Mutating a Minibinder Against Protoporphyrinogen IX Dehydrogenase

The target, protoporphyrinogen IX dehydrogenase [quinone] from Pseudomonadota: MAQKILFLYSTVDGHTRKICERLRQVIEREGHRVTVLSLEENPCVDLEAFDKIVIGASIRYGKYRPQVIQFINANARTLQRKPSAFFSVNVVARKPGKNGPQTNPYVRKMLKQISWRPARLAVFAGKIDYPRYGFWDRAIIRFIMWLTQGPTDPKTVVEFTDWQQVEAFGRVVSAM

The starting binder, 63 residues long: SLSPEEQREAELRYNKIALAILEAMLVIFEALGKKGVPNMEFLFNIADEEAFDTEDKIAALEQ

The binder's two helices meet a hydrophobic helical face of the target formed by Ile140, Ile141, Phe143, Ile144 and Leu147. They also reach target Tyr61, Tyr106 and the basic residues Arg60, Lys63, Arg94, Lys95 and Lys98. Every structure here, and every gain, loss or tie, is a computational estimate rather than a measurement. Each variant is built on, and compared with, the best design so far, called the incumbent.

Variant 1. Phe44→Tyr/Asp48→Glu/Glu49→Ser alters residues that rest on target Tyr61 and Gly62, hydrogen-bond to target Tyr106, and form a salt bridge with target Arg94, respectively. The predicted verdict is strongly destabilizing for binding. No reliable bound arrangement emerges. Losing the acid beside target Arg94 may matter, but the three mutations cannot be separated.

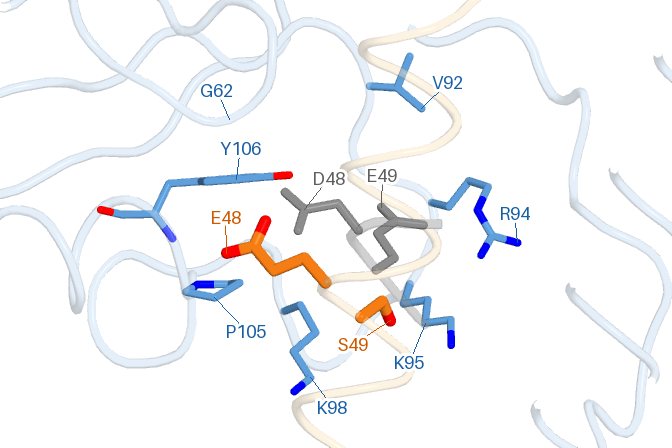
Glu49→Ser/Asp48→Glu overlaid on the incumbent's pose near target Arg94, Lys95 and Tyr106, with old side chains gray, new ones orange and target residues blue. Only one of the repeated predictions is pictured each time, with dashes for its possible hydrogen bonds; the discussion ignores those that don't recur across predictions.

Variant 2. Tyr14→Arg/Glu49→Asp replaces a hydrogen-bond donor to the backbone of target Leu147 and shortens the acid paired with target Arg94. In this binder, the pair sharply reduces predicted binding. The complex cannot be modelled with confidence, leaving no contacts to explain why.

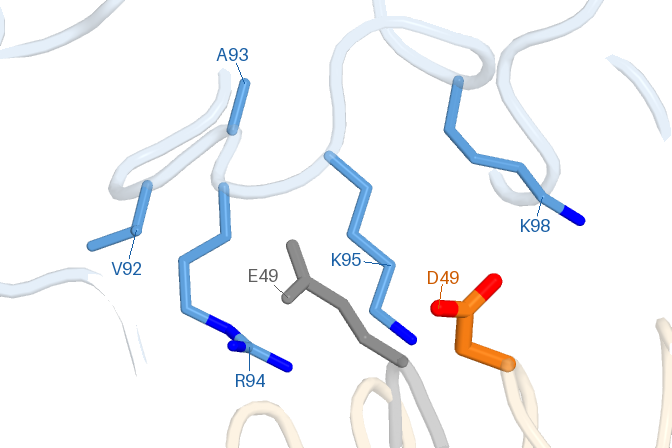
Glu49→Asp overlaid on the incumbent's pose near target Arg94, Lys95 and Lys98.

Variant 3. Tyr14→Arg/Phe42→Lys/Glu49→Asp repeats those mutations and also replaces a ring lying against target Pro131 and Tyr133. The combination is computed to be highly unfavorable for binding. Placement is again uncertain, so the lysine does not rescue the pair in this setting.

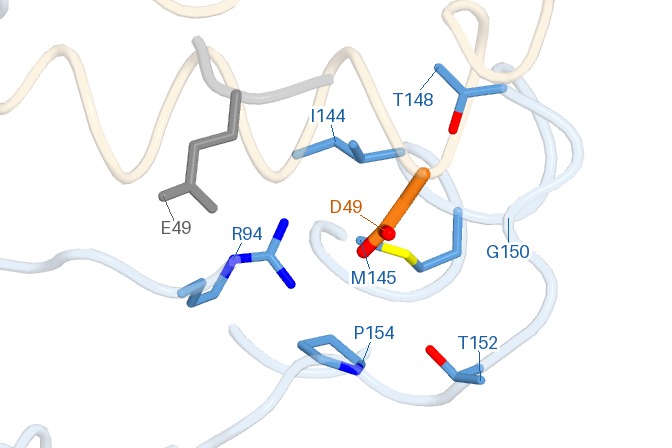
Glu49→Asp overlaid on the incumbent's pose, with target Arg94, Met145 and Thr148.

Variant 4. Tyr14→Val/Asp48→Phe removes the side chains that hydrogen-bond to target Leu147 and Tyr106. The variant is expected to roughly keep the incumbent's affinity. Val14 makes no lasting contact, while Phe48 lies against target Pro105 and Tyr106, and binder Asn45 takes over hydrogen bonding to that tyrosine. These gains may offset the losses.

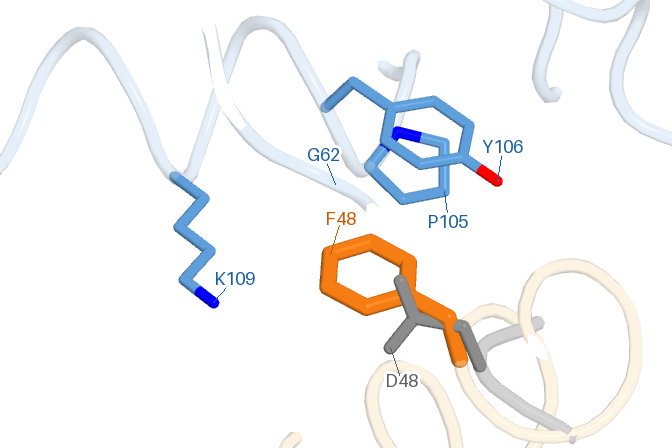
Asp48→Phe beside target Pro105 and Tyr106.

Variant 5. Leu22→Ile/Glu41→Tyr/Glu50→Gln changes a residue touching target Leu147 and the acids paired with target Arg60 and Lys95. The predicted verdict is about neutral. Ile22 reaches target Ile144, Leu147 and Thr148, Tyr41 still lies against target Arg60 and Tyr61, and Gln50 preserves a hydrogen bond to target Thr148. Both salt bridges appear replaceable, perhaps because binder Glu49 now engages target Lys95.

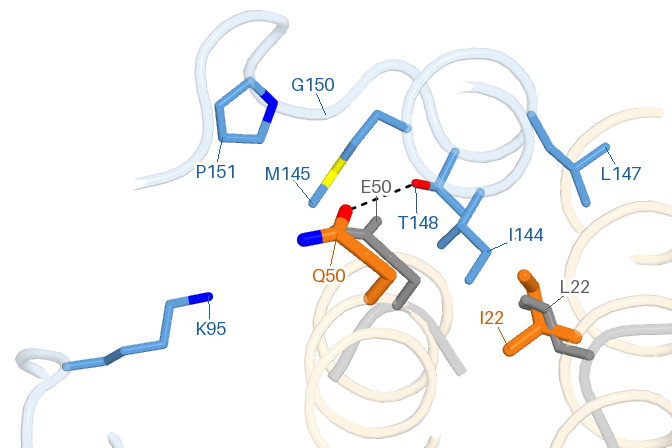
Glu50→Gln/Leu22→Ile near target Ile144, Leu147 and Thr148.

Variant 6. Tyr14→Phe/Glu30→Val/Ile46→Gln affects the hydrogen bond to target Leu147, a salt bridge with target Lys63, and packing against target Ile141 and Ile144. These mutations greatly reduce modelled binding. Both polar interactions vanish, and Gln46 only grazes the target. Since Val14 was tolerated earlier, the lost bridge or the polar amide on a hydrophobic patch is the likelier cause.

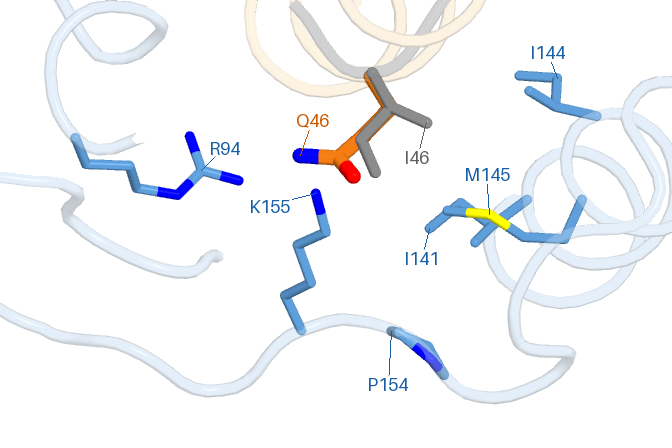
Ile46→Gln near target Ile141, Ile144 and Met145.

Variant 7. Ala18→Val/Met25→Lys/Asp53→Ala changes residues contacting target Leu147, target Phe143 and Ile144, and target Lys95 and Lys98, respectively. The set is predicted to be unfavorable. The binder shifts, none of the new residues holds a steady contact, and binder Ile21 leaves the hydrophobic face. A charge on that face and the loss of an acid between two lysines are both plausible causes.

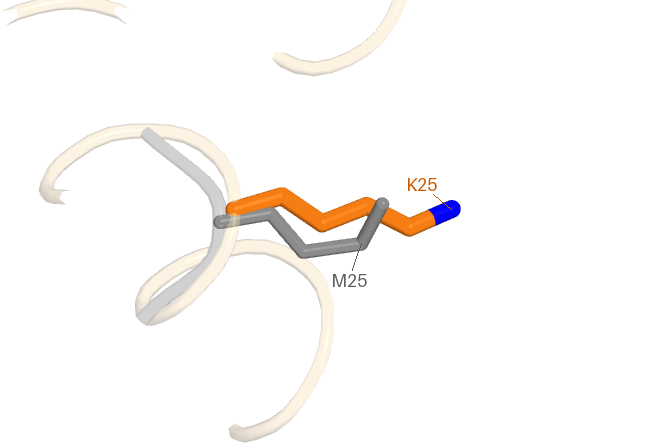
Met25→Lys with the old binder overlaid on the new pose, and no target residue near enough to draw.

Variant 8. Leu22→Ile/Met25→Tyr/Glu49→Tyr alters two residues on the target's hydrophobic face and the acid paired with target Arg94. The variant is expected to lose much of its affinity. No dependable complex is obtained. Ile22 was tolerated in variant 5, so suspicion falls on the bulky tyrosines.

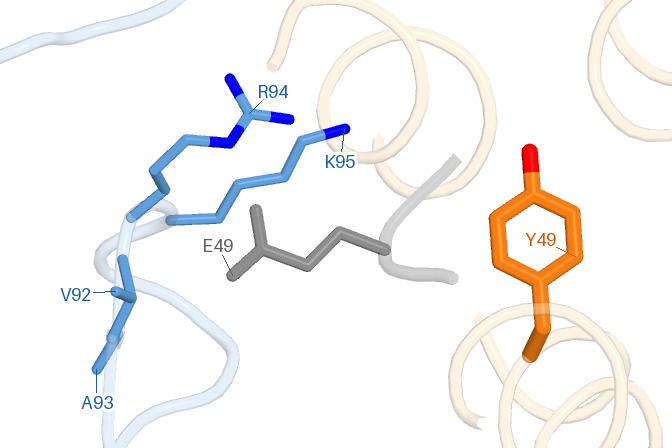
Glu49→Tyr overlaid on the incumbent's pose near target Val92, Arg94 and Lys95.

Variant 9. Phe29→Met/Glu41→Met/Glu50→Asn replaces the ring on target Ile140 and the acids paired with target Arg60 and Lys95. The computed effect is roughly neutral. Met29 makes only glancing contacts, but Met41 retains the packing and a backbone hydrogen bond to target Tyr61, and Asn50 still bonds to target Thr148. Neither acid's charge seems essential.

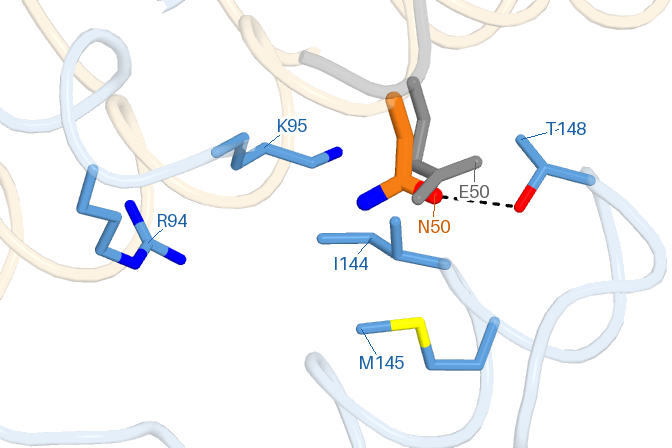
Glu50→Asn near target Ile144, Met145 and Thr148.

Variant 10. Leu22→Ile/Phe29→His changes the residues resting on target Leu147 and Ile140. In this binder, the pair reduces predicted binding. Ile22 makes only slight contact, and His29 leaves target Ile140 and merely brushes target Tyr61. Given variants 5 and 9, position 29 probably accepts a nonpolar chain more readily than a polar ring.

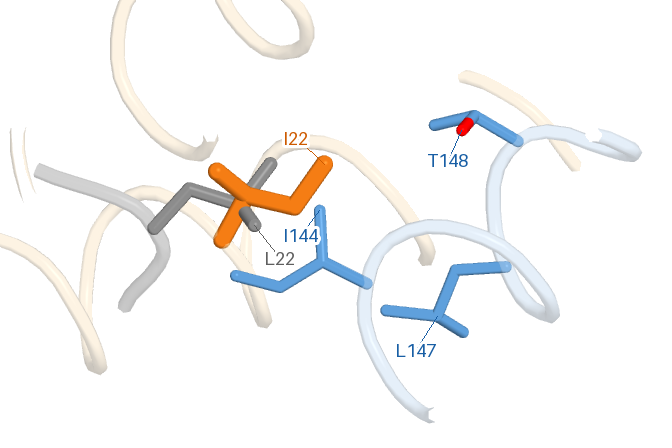
Leu22→Ile near target Ile144, Leu147 and Thr148.

Variant 11. Ala18→Val/Glu41→Asp/Glu50→Gln enlarges the residue on target Leu147, shortens the acid at target Arg60, and neutralizes the one at target Lys95. The set is modelled as about neutral for binding. Val18, Asp41 and Gln50 keep their predecessors' main partners, except target Lys95, which passes to binder Glu49. Such conservative exchanges plausibly leave little net change.

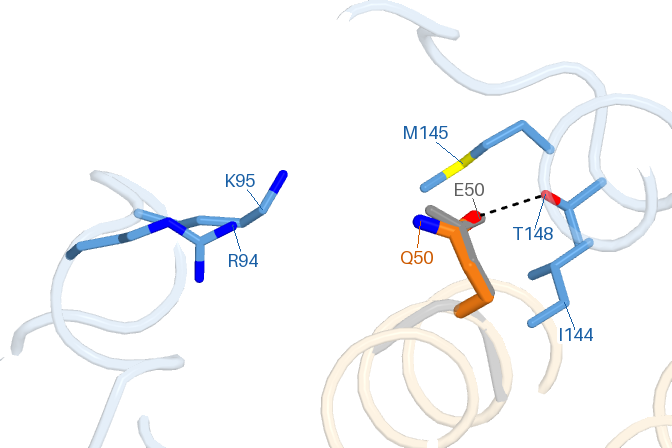
Glu50→Gln near target Lys95, Ile144 and Thr148.

Variant 12. Tyr14→Arg/Asn45→Asp replaces the donor to target Leu147 and an amide that skims target Val91, Val92 and Tyr106. The variant is expected to gain affinity, and it becomes the incumbent. Arg14 lies against target Gln149, while Asp45 remains in marginal contact. The added acid may suit the basic surroundings, but direct contacts explain little, and neither mutation is tested alone.

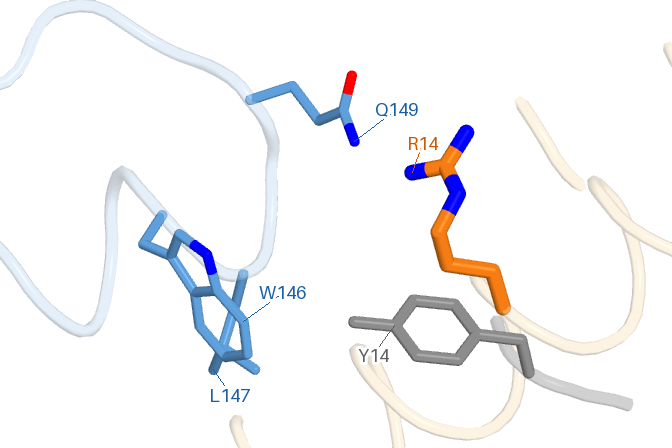
Tyr14→Arg near target Trp146, Leu147 and Gln149.

Variant 13. Phe42→Lys/Phe44→Tyr/Glu49→Asp alters residues that now touch target Tyr133, Tyr61 and Lys95, respectively. The predicted verdict is stabilizing, and all three are carried forward. Lys42 forms a salt bridge with target Asp129, Tyr44 hydrogen-bonds to the backbone of target Tyr61, and Asp49 bridges target Arg94 and Lys95. These polar pairings may account for the gain. The design differs from variant 3 only by Tyr44 and Asp45, showing how much context can matter.

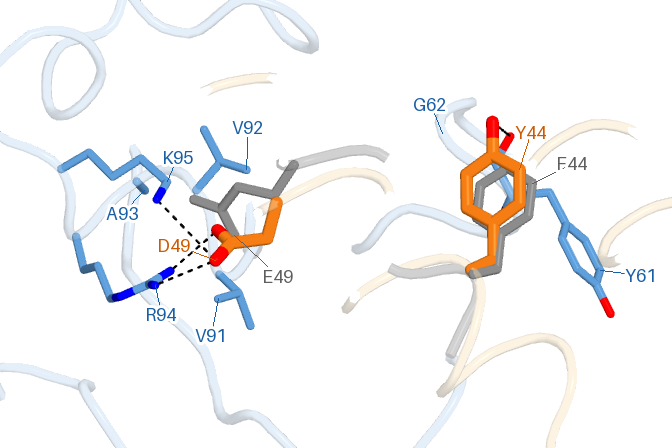
Glu49→Asp/Phe44→Tyr near target Tyr61, Gly62, Arg94 and Lys95.

Variant 14. Met40→Phe/Lys57→Thr changes a light contact with target Tyr61 and a hydrogen bond to the backbone of target Thr148. The pair sharply reduces computed binding. Phe40 adds little, Thr57 bonds to target Lys98 instead, and binder Glu30 loses its bridge to target Lys63. Threonine is probably too short to replace the lysine, although the new ring may also disturb the fit.

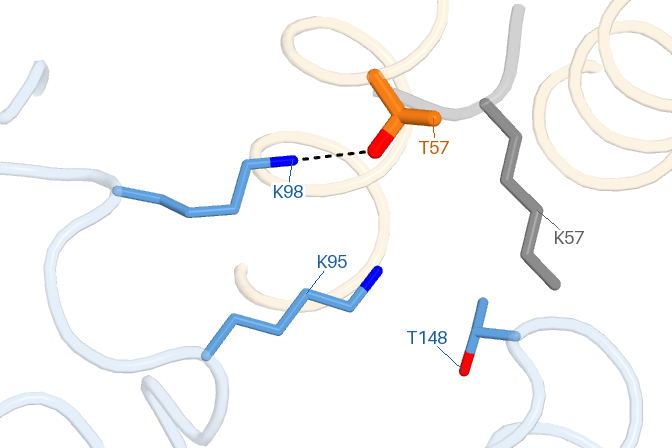
Lys57→Thr near target Lys95, Lys98 and Thr148.

Variant 15. Ile17→Ala/Ala18→Val/Leu43→Val alters a residue with no regular target contact, one on target Leu147, and one on target Pro131, Ile140 and Ile141. The set is predicted to be unfavorable. Val18 keeps its partner, while Val43 retains only target Ile140. Thinner packing may contribute, or Ala17 may weaken the binder's own structure.

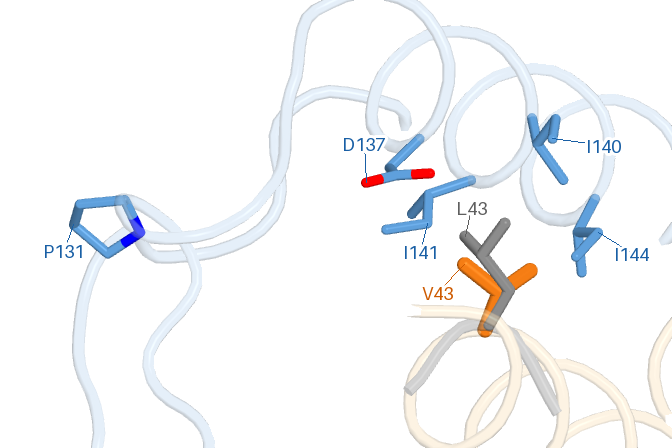
Leu43→Val near target Pro131, Ile140 and Ile141.

Variant 16. Arg14→Glu/Glu41→Leu/Asp48→Glu changes residues paired with target Gln149, Arg60 and Tyr106, respectively. A large loss of affinity is expected. Glu14 nearly loses contact, Leu41 keeps its packing without the salt bridge, and Glu48 retains the hydrogen bond. Uncharged residues were tolerated at position 41 before, so the charge reversal or the longer acid is more suspect, though the contacts do not settle it.

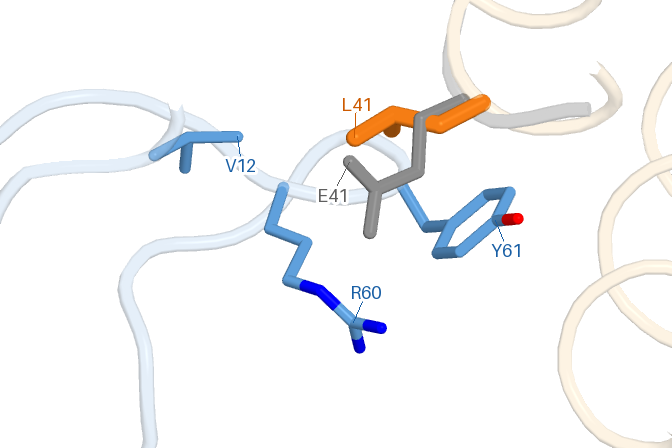
Glu41→Leu near target Val12, Arg60 and Tyr61.

Variant 17. Ala18→Val/Glu41→Asp/Glu50→Gln revisits variant 11, at residues now touching target Leu147, Arg60 and Thr148, respectively. The computed verdict is stabilizing, and this becomes the incumbent. Val18 and Gln50 preserve their contacts, while Asp41 keeps the salt bridge and adds a backbone hydrogen bond to target Tyr61. Glu50 had already lost its bridge to target Lys95, so a neutral amide may now better suit its place against target Ile144 and Met145.

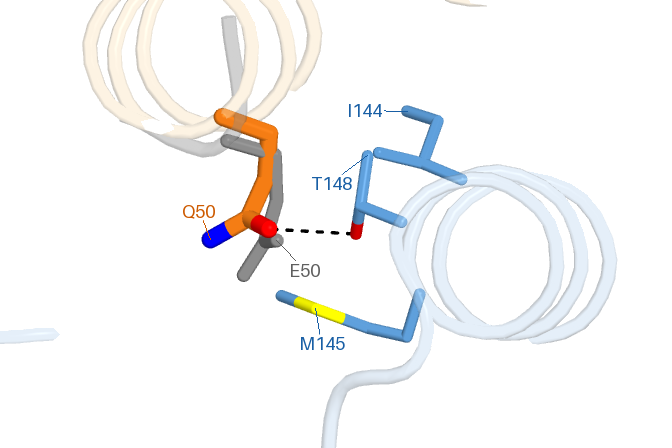
Glu50→Gln near target Ile144, Met145 and Thr148.

Variant 18. Ser3→Thr/Leu43→Val changes a residue outside the interface and one lying against target Asp137, Ile140 and Ile141. The pair leaves predicted binding essentially unaltered and is not retained. Thr3 stays clear of the target, and Val43 gives up only target Ile140. Valine therefore seems tolerable here, which points toward Ala17 or context in variant 15.

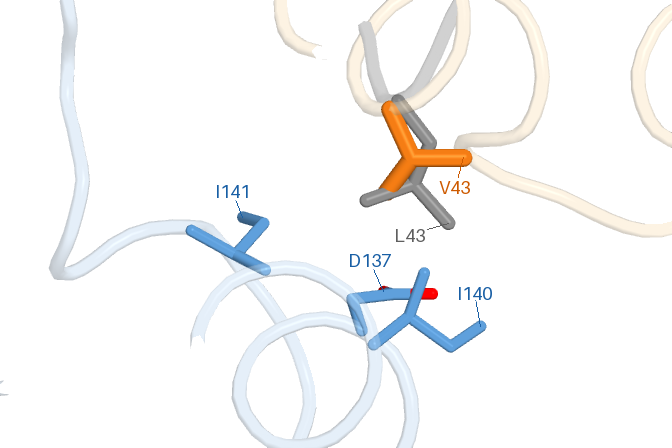
Leu43→Val near target Asp137, Ile140 and Ile141.

The best design is variant 17, which combines Tyr14→Arg/Ala18→Val/Glu41→Asp/Phe42→Lys/Phe44→Tyr/Asn45→Asp/Glu49→Asp/Glu50→Gln. It is predicted to bind far better than the start, with a confidently modelled interface.

Its sequence: SLSPEEQREAELRRNKIVLAILEAMLVIFEALGKKGVPNMDKLYDIADDQAFDTEDKIAALEQ

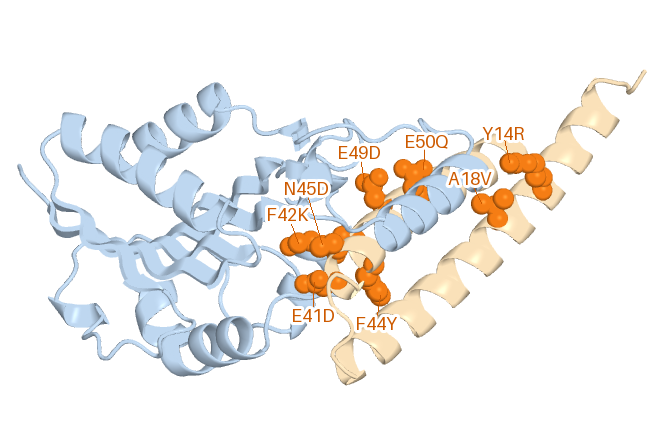
The final complex, with the target pale blue, the binder pale orange and side chains that differ from the start as orange spheres.

The predictions favor nonpolar side chains at binder positions 18, 21, 25, 29, 43 and 46, covering the target face from Ile140 to Leu147. Around this core they favor acids: binder Glu30 at target Lys63, Asp41 at target Arg60, Asp49 at target Arg94 and Lys95, Asp53 at target Lys95, and Asp56 at target Lys98. Position 41 can also tolerate uncharged residues that preserve packing. Binder Tyr44 and Phe52 supply rings against target Tyr61 and Tyr106, respectively, while Arg14, Asp48, Gln50 and Lys57 hydrogen-bond to target Leu147, Tyr106 and, for the last two, Thr148.

The predictions disfavor variants that put polar or charged residues at binder positions 25, 29 or 46, remove the acid at 30, 49 or 53, place glutamate at 14 or 48, or shorten Lys57. Each preference comes from mutations made together, and the same combination can fare differently once its neighbors change.